Mutating a minibinder against the Isthmin-2 AMOP domain

The target is the AMOP domain of human Isthmin-2: MHDQDVDSCEKWLNCKSDFLIKYLSQMLRDLPSCPCAYPLEAMDSPVSLQDEHQGRSFRWRDASGPRERLDIYQPTARFCLRSMLSGESSTLAAQHCCYDEDSRLLTRGKGAGMPNLISTDFSPKLHFKFDTTPWILCKGDWSRLHAVLPPNNGRACTDNPLEE

The starting binder is: LSKKEIAYIRAMREVNRQIKETDAKLEVVLKNLTSPANKKRFGELFERQLDLMFEKMRIIDSR

All structures and outcomes here are computed, with no measured affinities behind them.

What happens when binder Asp23 goes to Asn and Met53 to Ile?

Result: Predicted affinity is about the same, so the starting design remains the current lead. In helix 1, Asn23 keeps a hydrogen bond to target Ser17 but loses those to the backbone of Asp18 and Phe19. In helix 2, Ile53 stays against target Cys15 and trades Leu20 for Trp12 and Lys16.

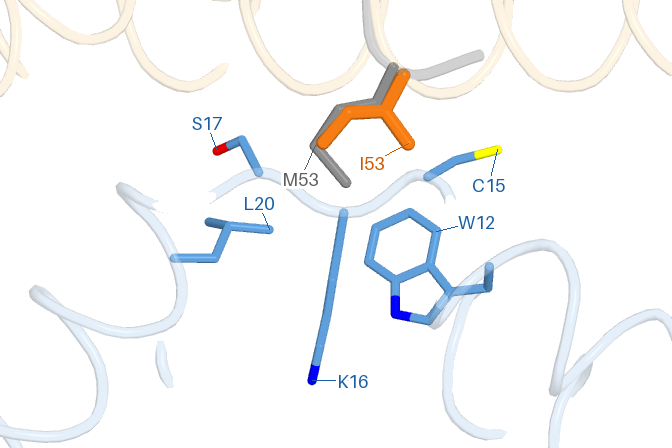
Met53 to Ile near target Trp12, Cys15 and Leu20, with the old side chain gray, the new one orange and target residues blue. These views use one predicted model apiece and draw its polar contacts as dashes; the description keeps to bonds found in a majority of the models.

What does Gly43 to Lys do in helix 2?

Result: It is expected to hurt. Lysine rests on target Phe122, which glycine only grazed, but binder Glu47 loses its salt bridge to target Lys129 and binder Lys39 leaves target Leu92. Those losses may outweigh the gain.

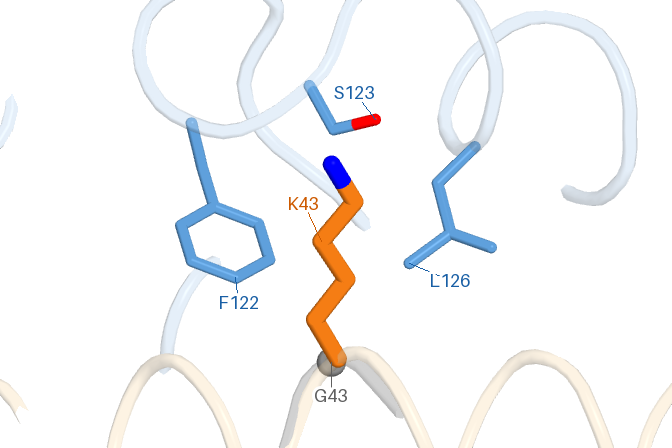
Gly43 to Lys beside target Phe122 and Leu126.

How does Met57 to Asp fare, farther along that helix?

Result: The prediction hardly moves. Methionine lay against target Lys11, Trp12 and Cys15, while the short, charged aspartate just brushes Lys11. The contacts do not explain why this is tolerated.

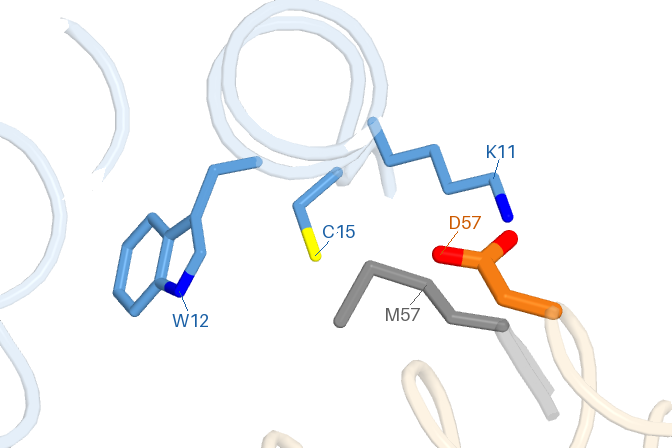
Met57 to Asp near target Lys11, Trp12 and Cys15.

What about Met53 to Ile alone?

Result: It comes out level in the prediction. The branched side chain keeps target Cys15 and exchanges Leu20 for Trp12, plausibly an even hydrophobic trade.

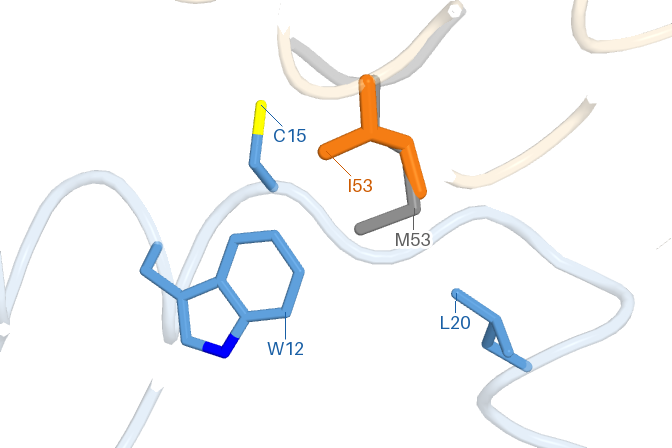
Met53 to Ile with target Trp12, Cys15 and Leu20.

How do Asp23 to Asn, Leu30 to Phe and Phe46 to Leu combine?

Result: The variant is predicted to bind more weakly. Phe30, in helix 1, adds target Gln26, but Asn23 loses aspartate's hydrogen bonds. In helix 2, Leu46 retains target Phe130 and gives up Phe19, Leu20, Tyr23 and Ile118. No single mutation can be blamed.

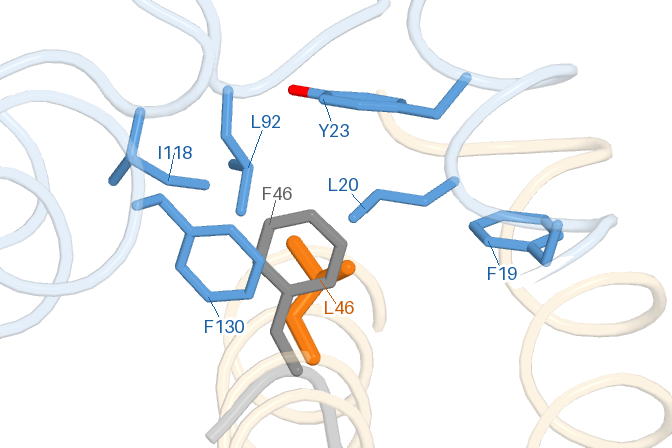
Phe46 to Leu among target Phe19, Tyr23, Ile118 and Phe130.

What if Gly43 to Lys comes with Glu47 to Asp and Gln49 to Asn?

Result: Predicted affinity is lower. Lys43 meets target Phe122 and Leu126, and Asn49 hydrogen-bonds to target Ser17, but Asp47 loses the salt bridge to target Lys125. As with Lys43 alone, binder Lys39 leaves target Leu92.

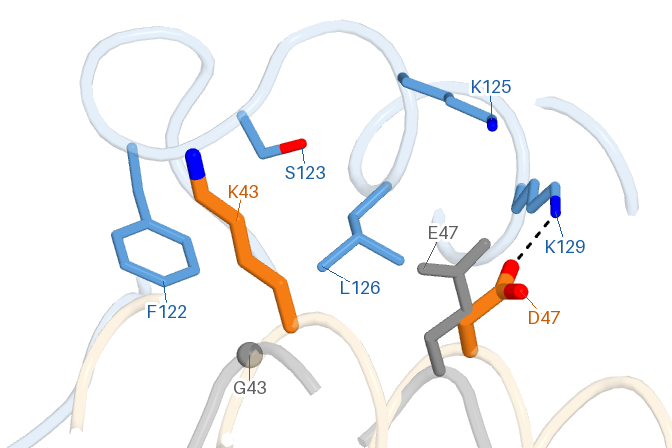
Glu47 to Asp and Gly43 to Lys near target Phe122, Lys125 and Lys129.

And Glu47 to Asp by itself?

Result: Modelled binding is essentially unchanged. The shorter acid still touches target Leu126 and pairs with Lys129, suggesting that the lost bridge to Lys125 is dispensable here.

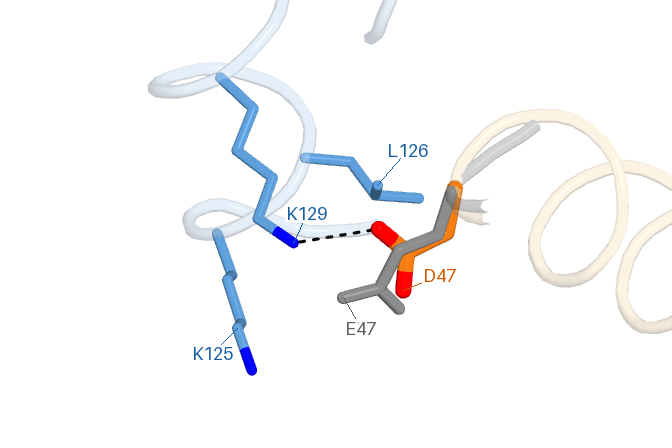
Glu47 to Asp beside target Lys125, Leu126 and Lys129.

What comes of pairing Leu30 to Phe with Gly43 to Lys?

Result: The pair comes out slightly ahead in the prediction and becomes the current lead. The larger Phe30 keeps target Phe19 and Tyr23 and reaches Gln26, while Lys43 hydrogen-bonds to the backbone of target Phe122. Lys43 alone was unfavorable, so the ring may compensate for it or help it settle differently.

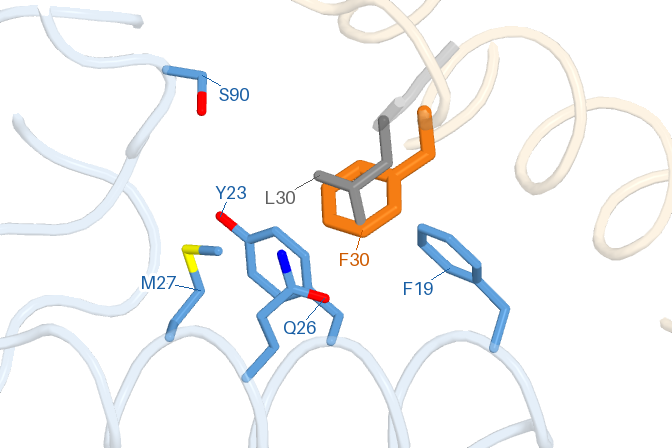
Leu30 to Phe beside target Phe19, Tyr23 and Gln26.

What do Leu26 to Val and Asp51 to Trp do?

Result: This variant is less likely to bind, by the model. The smaller Val26 still touches target Phe19 from helix 1. In helix 2, Trp51 gives up a salt bridge to target Lys129 and finds no steady partner. Either mutation could be responsible.

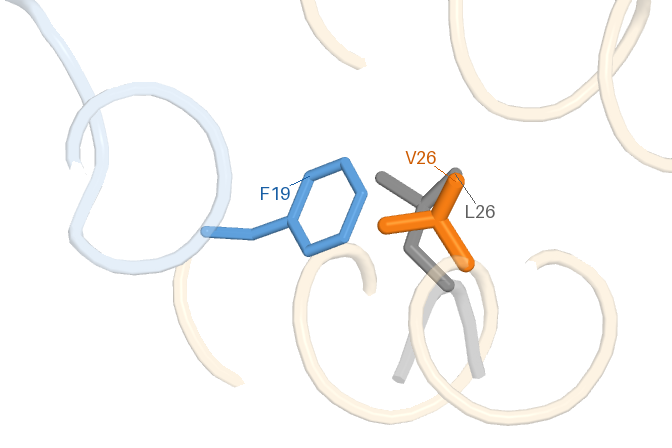
Leu26 to Val next to target Phe19.

How does Phe46 to Leu fare on its own?

Result: Predicted affinity is higher, and Leu46 joins the current lead. Leucine keeps target Leu126 and Phe130 but no longer reaches Phe19, Leu20, Tyr23 or Ile118. Binder Leu50 gains target Trp12, while salt bridges to target Lys129 disappear. These contacts do not readily explain the improvement.

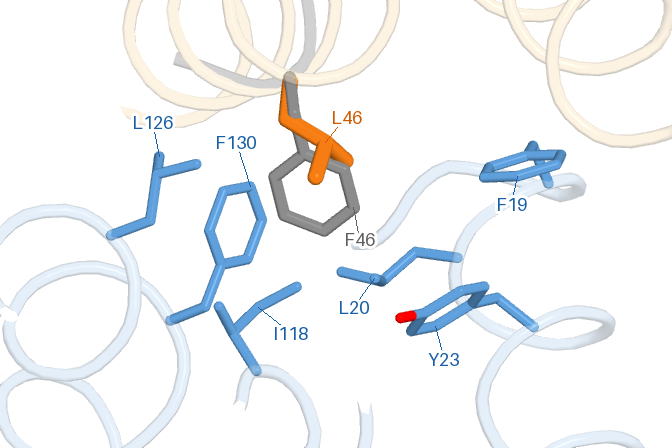
Phe46 to Leu among target Phe19, Tyr23, Leu126 and Phe130.

What about Glu27 to Ala, Gln49 to Asn and Met53 to Ile together?

Result: The prediction is about even, and the current lead stays. Ala27, in helix 1, cannot form glutamate's salt bridge to target Lys22. Asn49 gains a hydrogen bond to target Ser17 and contact with Leu20, while Ile53 shifts to target Cys15. Gains and losses may cancel.

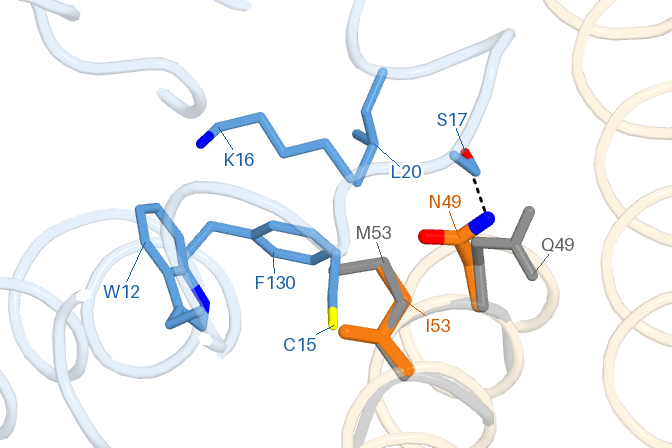
Met53 to Ile and Gln49 to Asn near target Cys15, Ser17 and Leu20.

What does Phe30 to Tyr change?

Result: Expected binding is much the same, so Phe30 stays. The ring still lies against target Phe19 and Tyr23, and exchanges contact with Gln26 for a hydrogen bond to the backbone of Ser90. That bond may only repay the cost of taking a hydroxyl out of water.

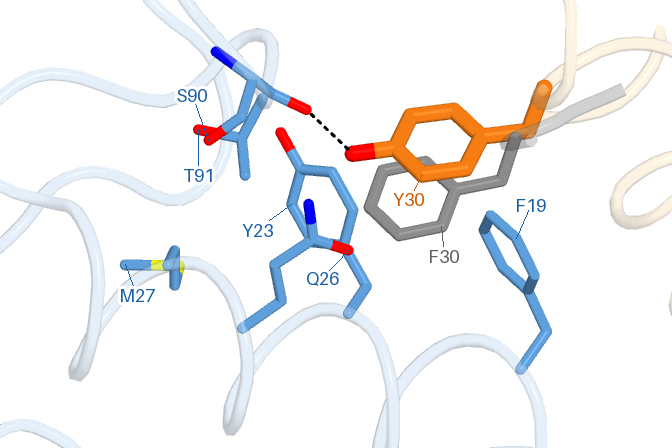
Phe30 to Tyr with target Phe19, Tyr23 and Ser90.

How do Phe42 to Met and Leu46 to Met fare in helix 2?

Result: They come out behind in the prediction. Met42 keeps target Phe19 and Leu92 but loses Tyr23, while Met46 adds target Ile118. Flexible methionines may cost more to hold in place, though neither is tested alone.

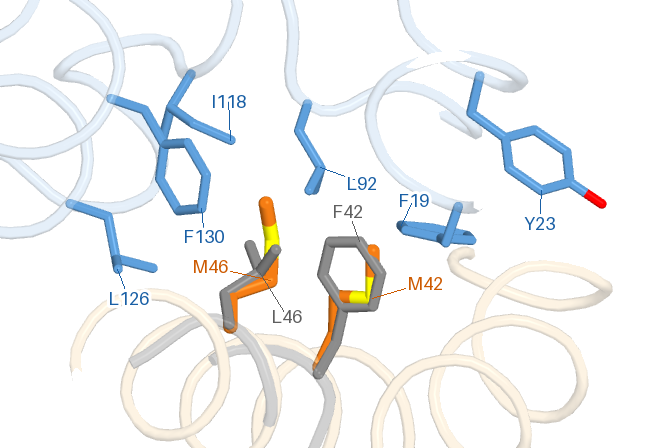
Leu46 to Met and Phe42 to Met near target Phe19, Tyr23 and Ile118.

What does Glu47 to Asp do in the current lead?

Result: Here it is expected to hurt. Asp47 keeps target Leu126 and gains salt bridges to Lys125 and Lys129, yet binder Leu46 slips from target Phe130 toward Ile118. The same mutation was neutral earlier, so its effect seems to depend on its neighbors.

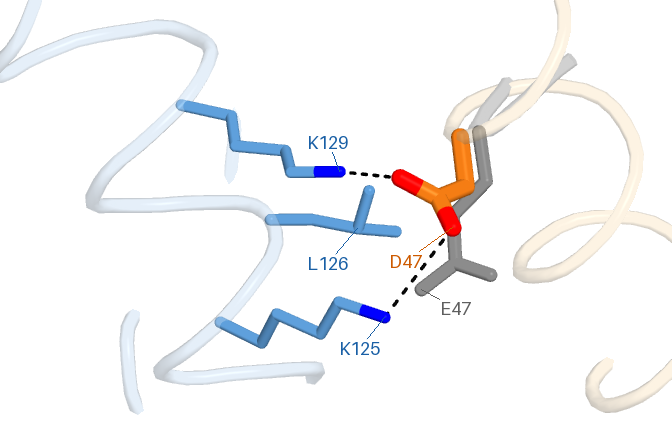
Glu47 to Asp facing target Lys125, Leu126 and Lys129.

What if Ile19 goes to His and Glu47 to Leu?

Result: Predicted affinity drops. His19, in helix 1, makes fuller contact with target Ser17. Leu47 touches target Lys129 as well as Leu126, but has no charge to complement the lysine. That could be the cost, although the histidine may contribute.

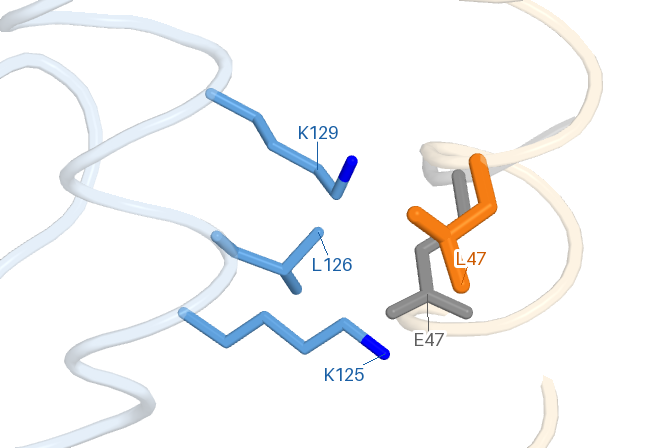
Glu47 to Leu beside target Lys125, Leu126 and Lys129.

How about Ile60 to Glu, near the end of helix 2?

Result: The model sees little difference, and Ile60 is retained. Isoleucine only skimmed target Lys11 and Cys15, and glutamate stays at the fringe of Lys11 without forming a salt bridge.

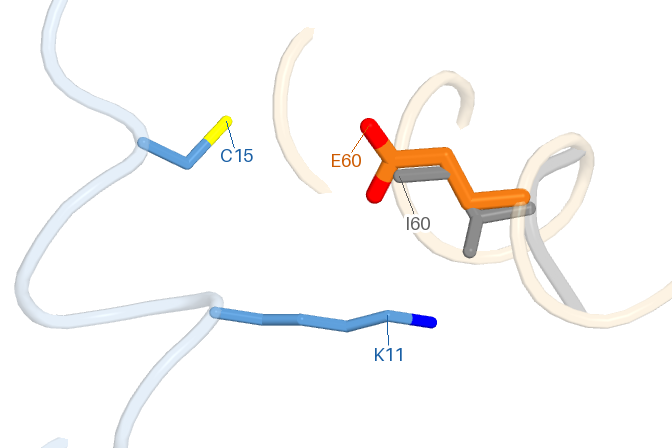
Ile60 to Glu near target Lys11 and Cys15.

What follows from Leu46 to Phe, Glu47 to Asp and Met53 to Ile?

Result: The variant is predicted to bind more tightly and becomes the current lead. Phe46 regains target Phe19, Leu20, Tyr23 and Ile118. Asp47 pairs with target Lys125 and Lys129, and Ile53 sits against target Trp12 and Cys15. None of these residues was favored in earlier single mutations, which suggests that the benefit depends on the combination.

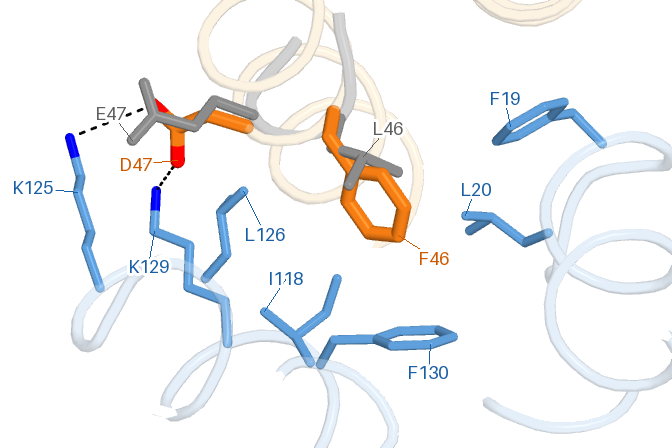
Leu46 to Phe and Glu47 to Asp among target Phe19, Lys125, Lys129 and Phe130.

What is the effect of Lys56 to Glu in helix 2?

Result: Binding is less likely, by the model. Lysine leaned on target Cys15, which the shorter glutamate scarcely reaches, and binder Gln49 loses its hydrogen bond to target Ser17. A new salt bridge from binder Arg63 to target Asp3 apparently fails to compensate.

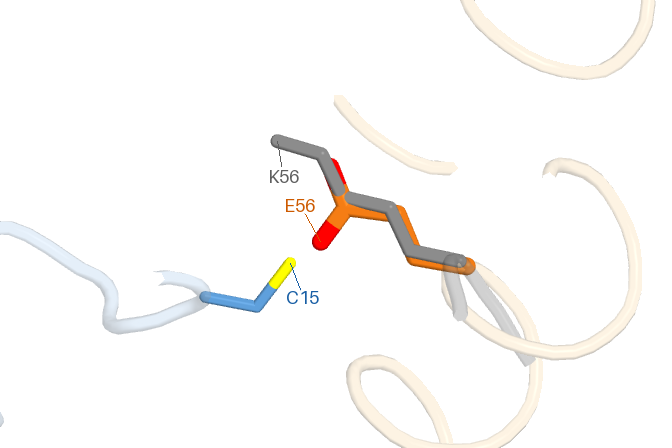
Lys56 to Glu next to target Cys15.

How do Phe46 to Ile, Ile53 to Asn and Ile60 to Tyr combine?

Result: Predicted affinity is far lower. Ile46 keeps only target Leu126 and Phe130, and polar Asn53 largely lets go of target Trp12 and Cys15. Tyr60 adds target Met1 and a hydrogen bond to Asp5. Thinner hydrophobic packing is a plausible cause, but the effects cannot be separated.

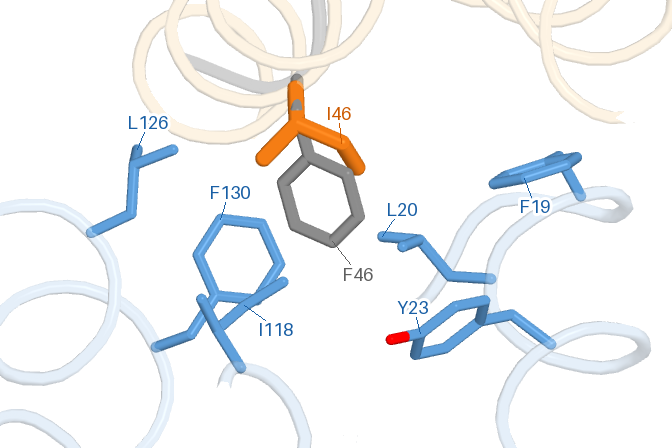
Phe46 to Ile among target Phe19, Leu126 and Phe130.

The best design overall carries Leu30 to Phe, Gly43 to Lys, Glu47 to Asp and Met53 to Ile. It comes out far ahead of the start in the prediction, with a confidently modelled interface.

Its sequence is: LSKKEIAYIRAMREVNRQIKETDAKLEVVFKNLTSPANKKRFKELFDRQLDLIFEKMRIIDSR

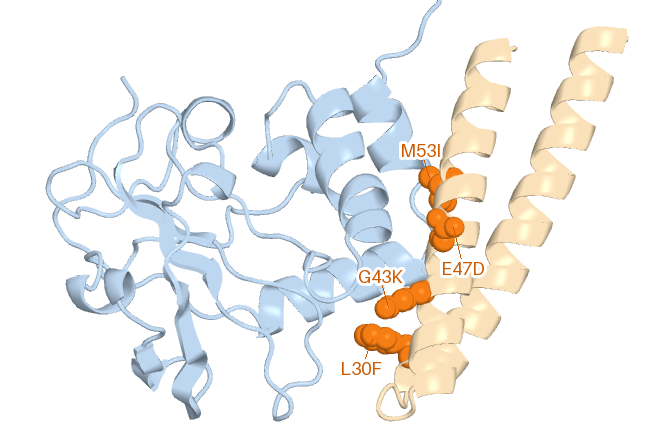
The whole final complex, with the target pale blue, the binder pale orange and side chains that differ from the start as orange spheres.

The predictions favor a hydrophobic center built around target Phe19, Tyr23, Leu126 and Phe130. The binder covers it with Leu26, Phe42, Leu50, an aromatic ring at 30 and Phe46, although leucine at 46 does better in one setting. Nearby, target Trp12 and Cys15 take isoleucine or methionine at binder position 53, flanked by Phe54 and Lys56. Binder positions 57 and 60 each tolerate an acid.

Around that center, the favored design supplies polar partners: Asp23 and Gln49 for target Ser17, Lys43 for the backbone of target Phe122, and acids at 47 and 51 for target Lys129, with Asp47 also reaching Lys125. Lys43 and Asp47 can each be unfavorable in other settings, so they should be judged with their accompanying mutations. The predictions argue against glutamate at 56 and against combinations that remove the acid at 47 or 51, put methionine at both 42 and 46, or pair a smaller residue at 46 with a polar one at 53.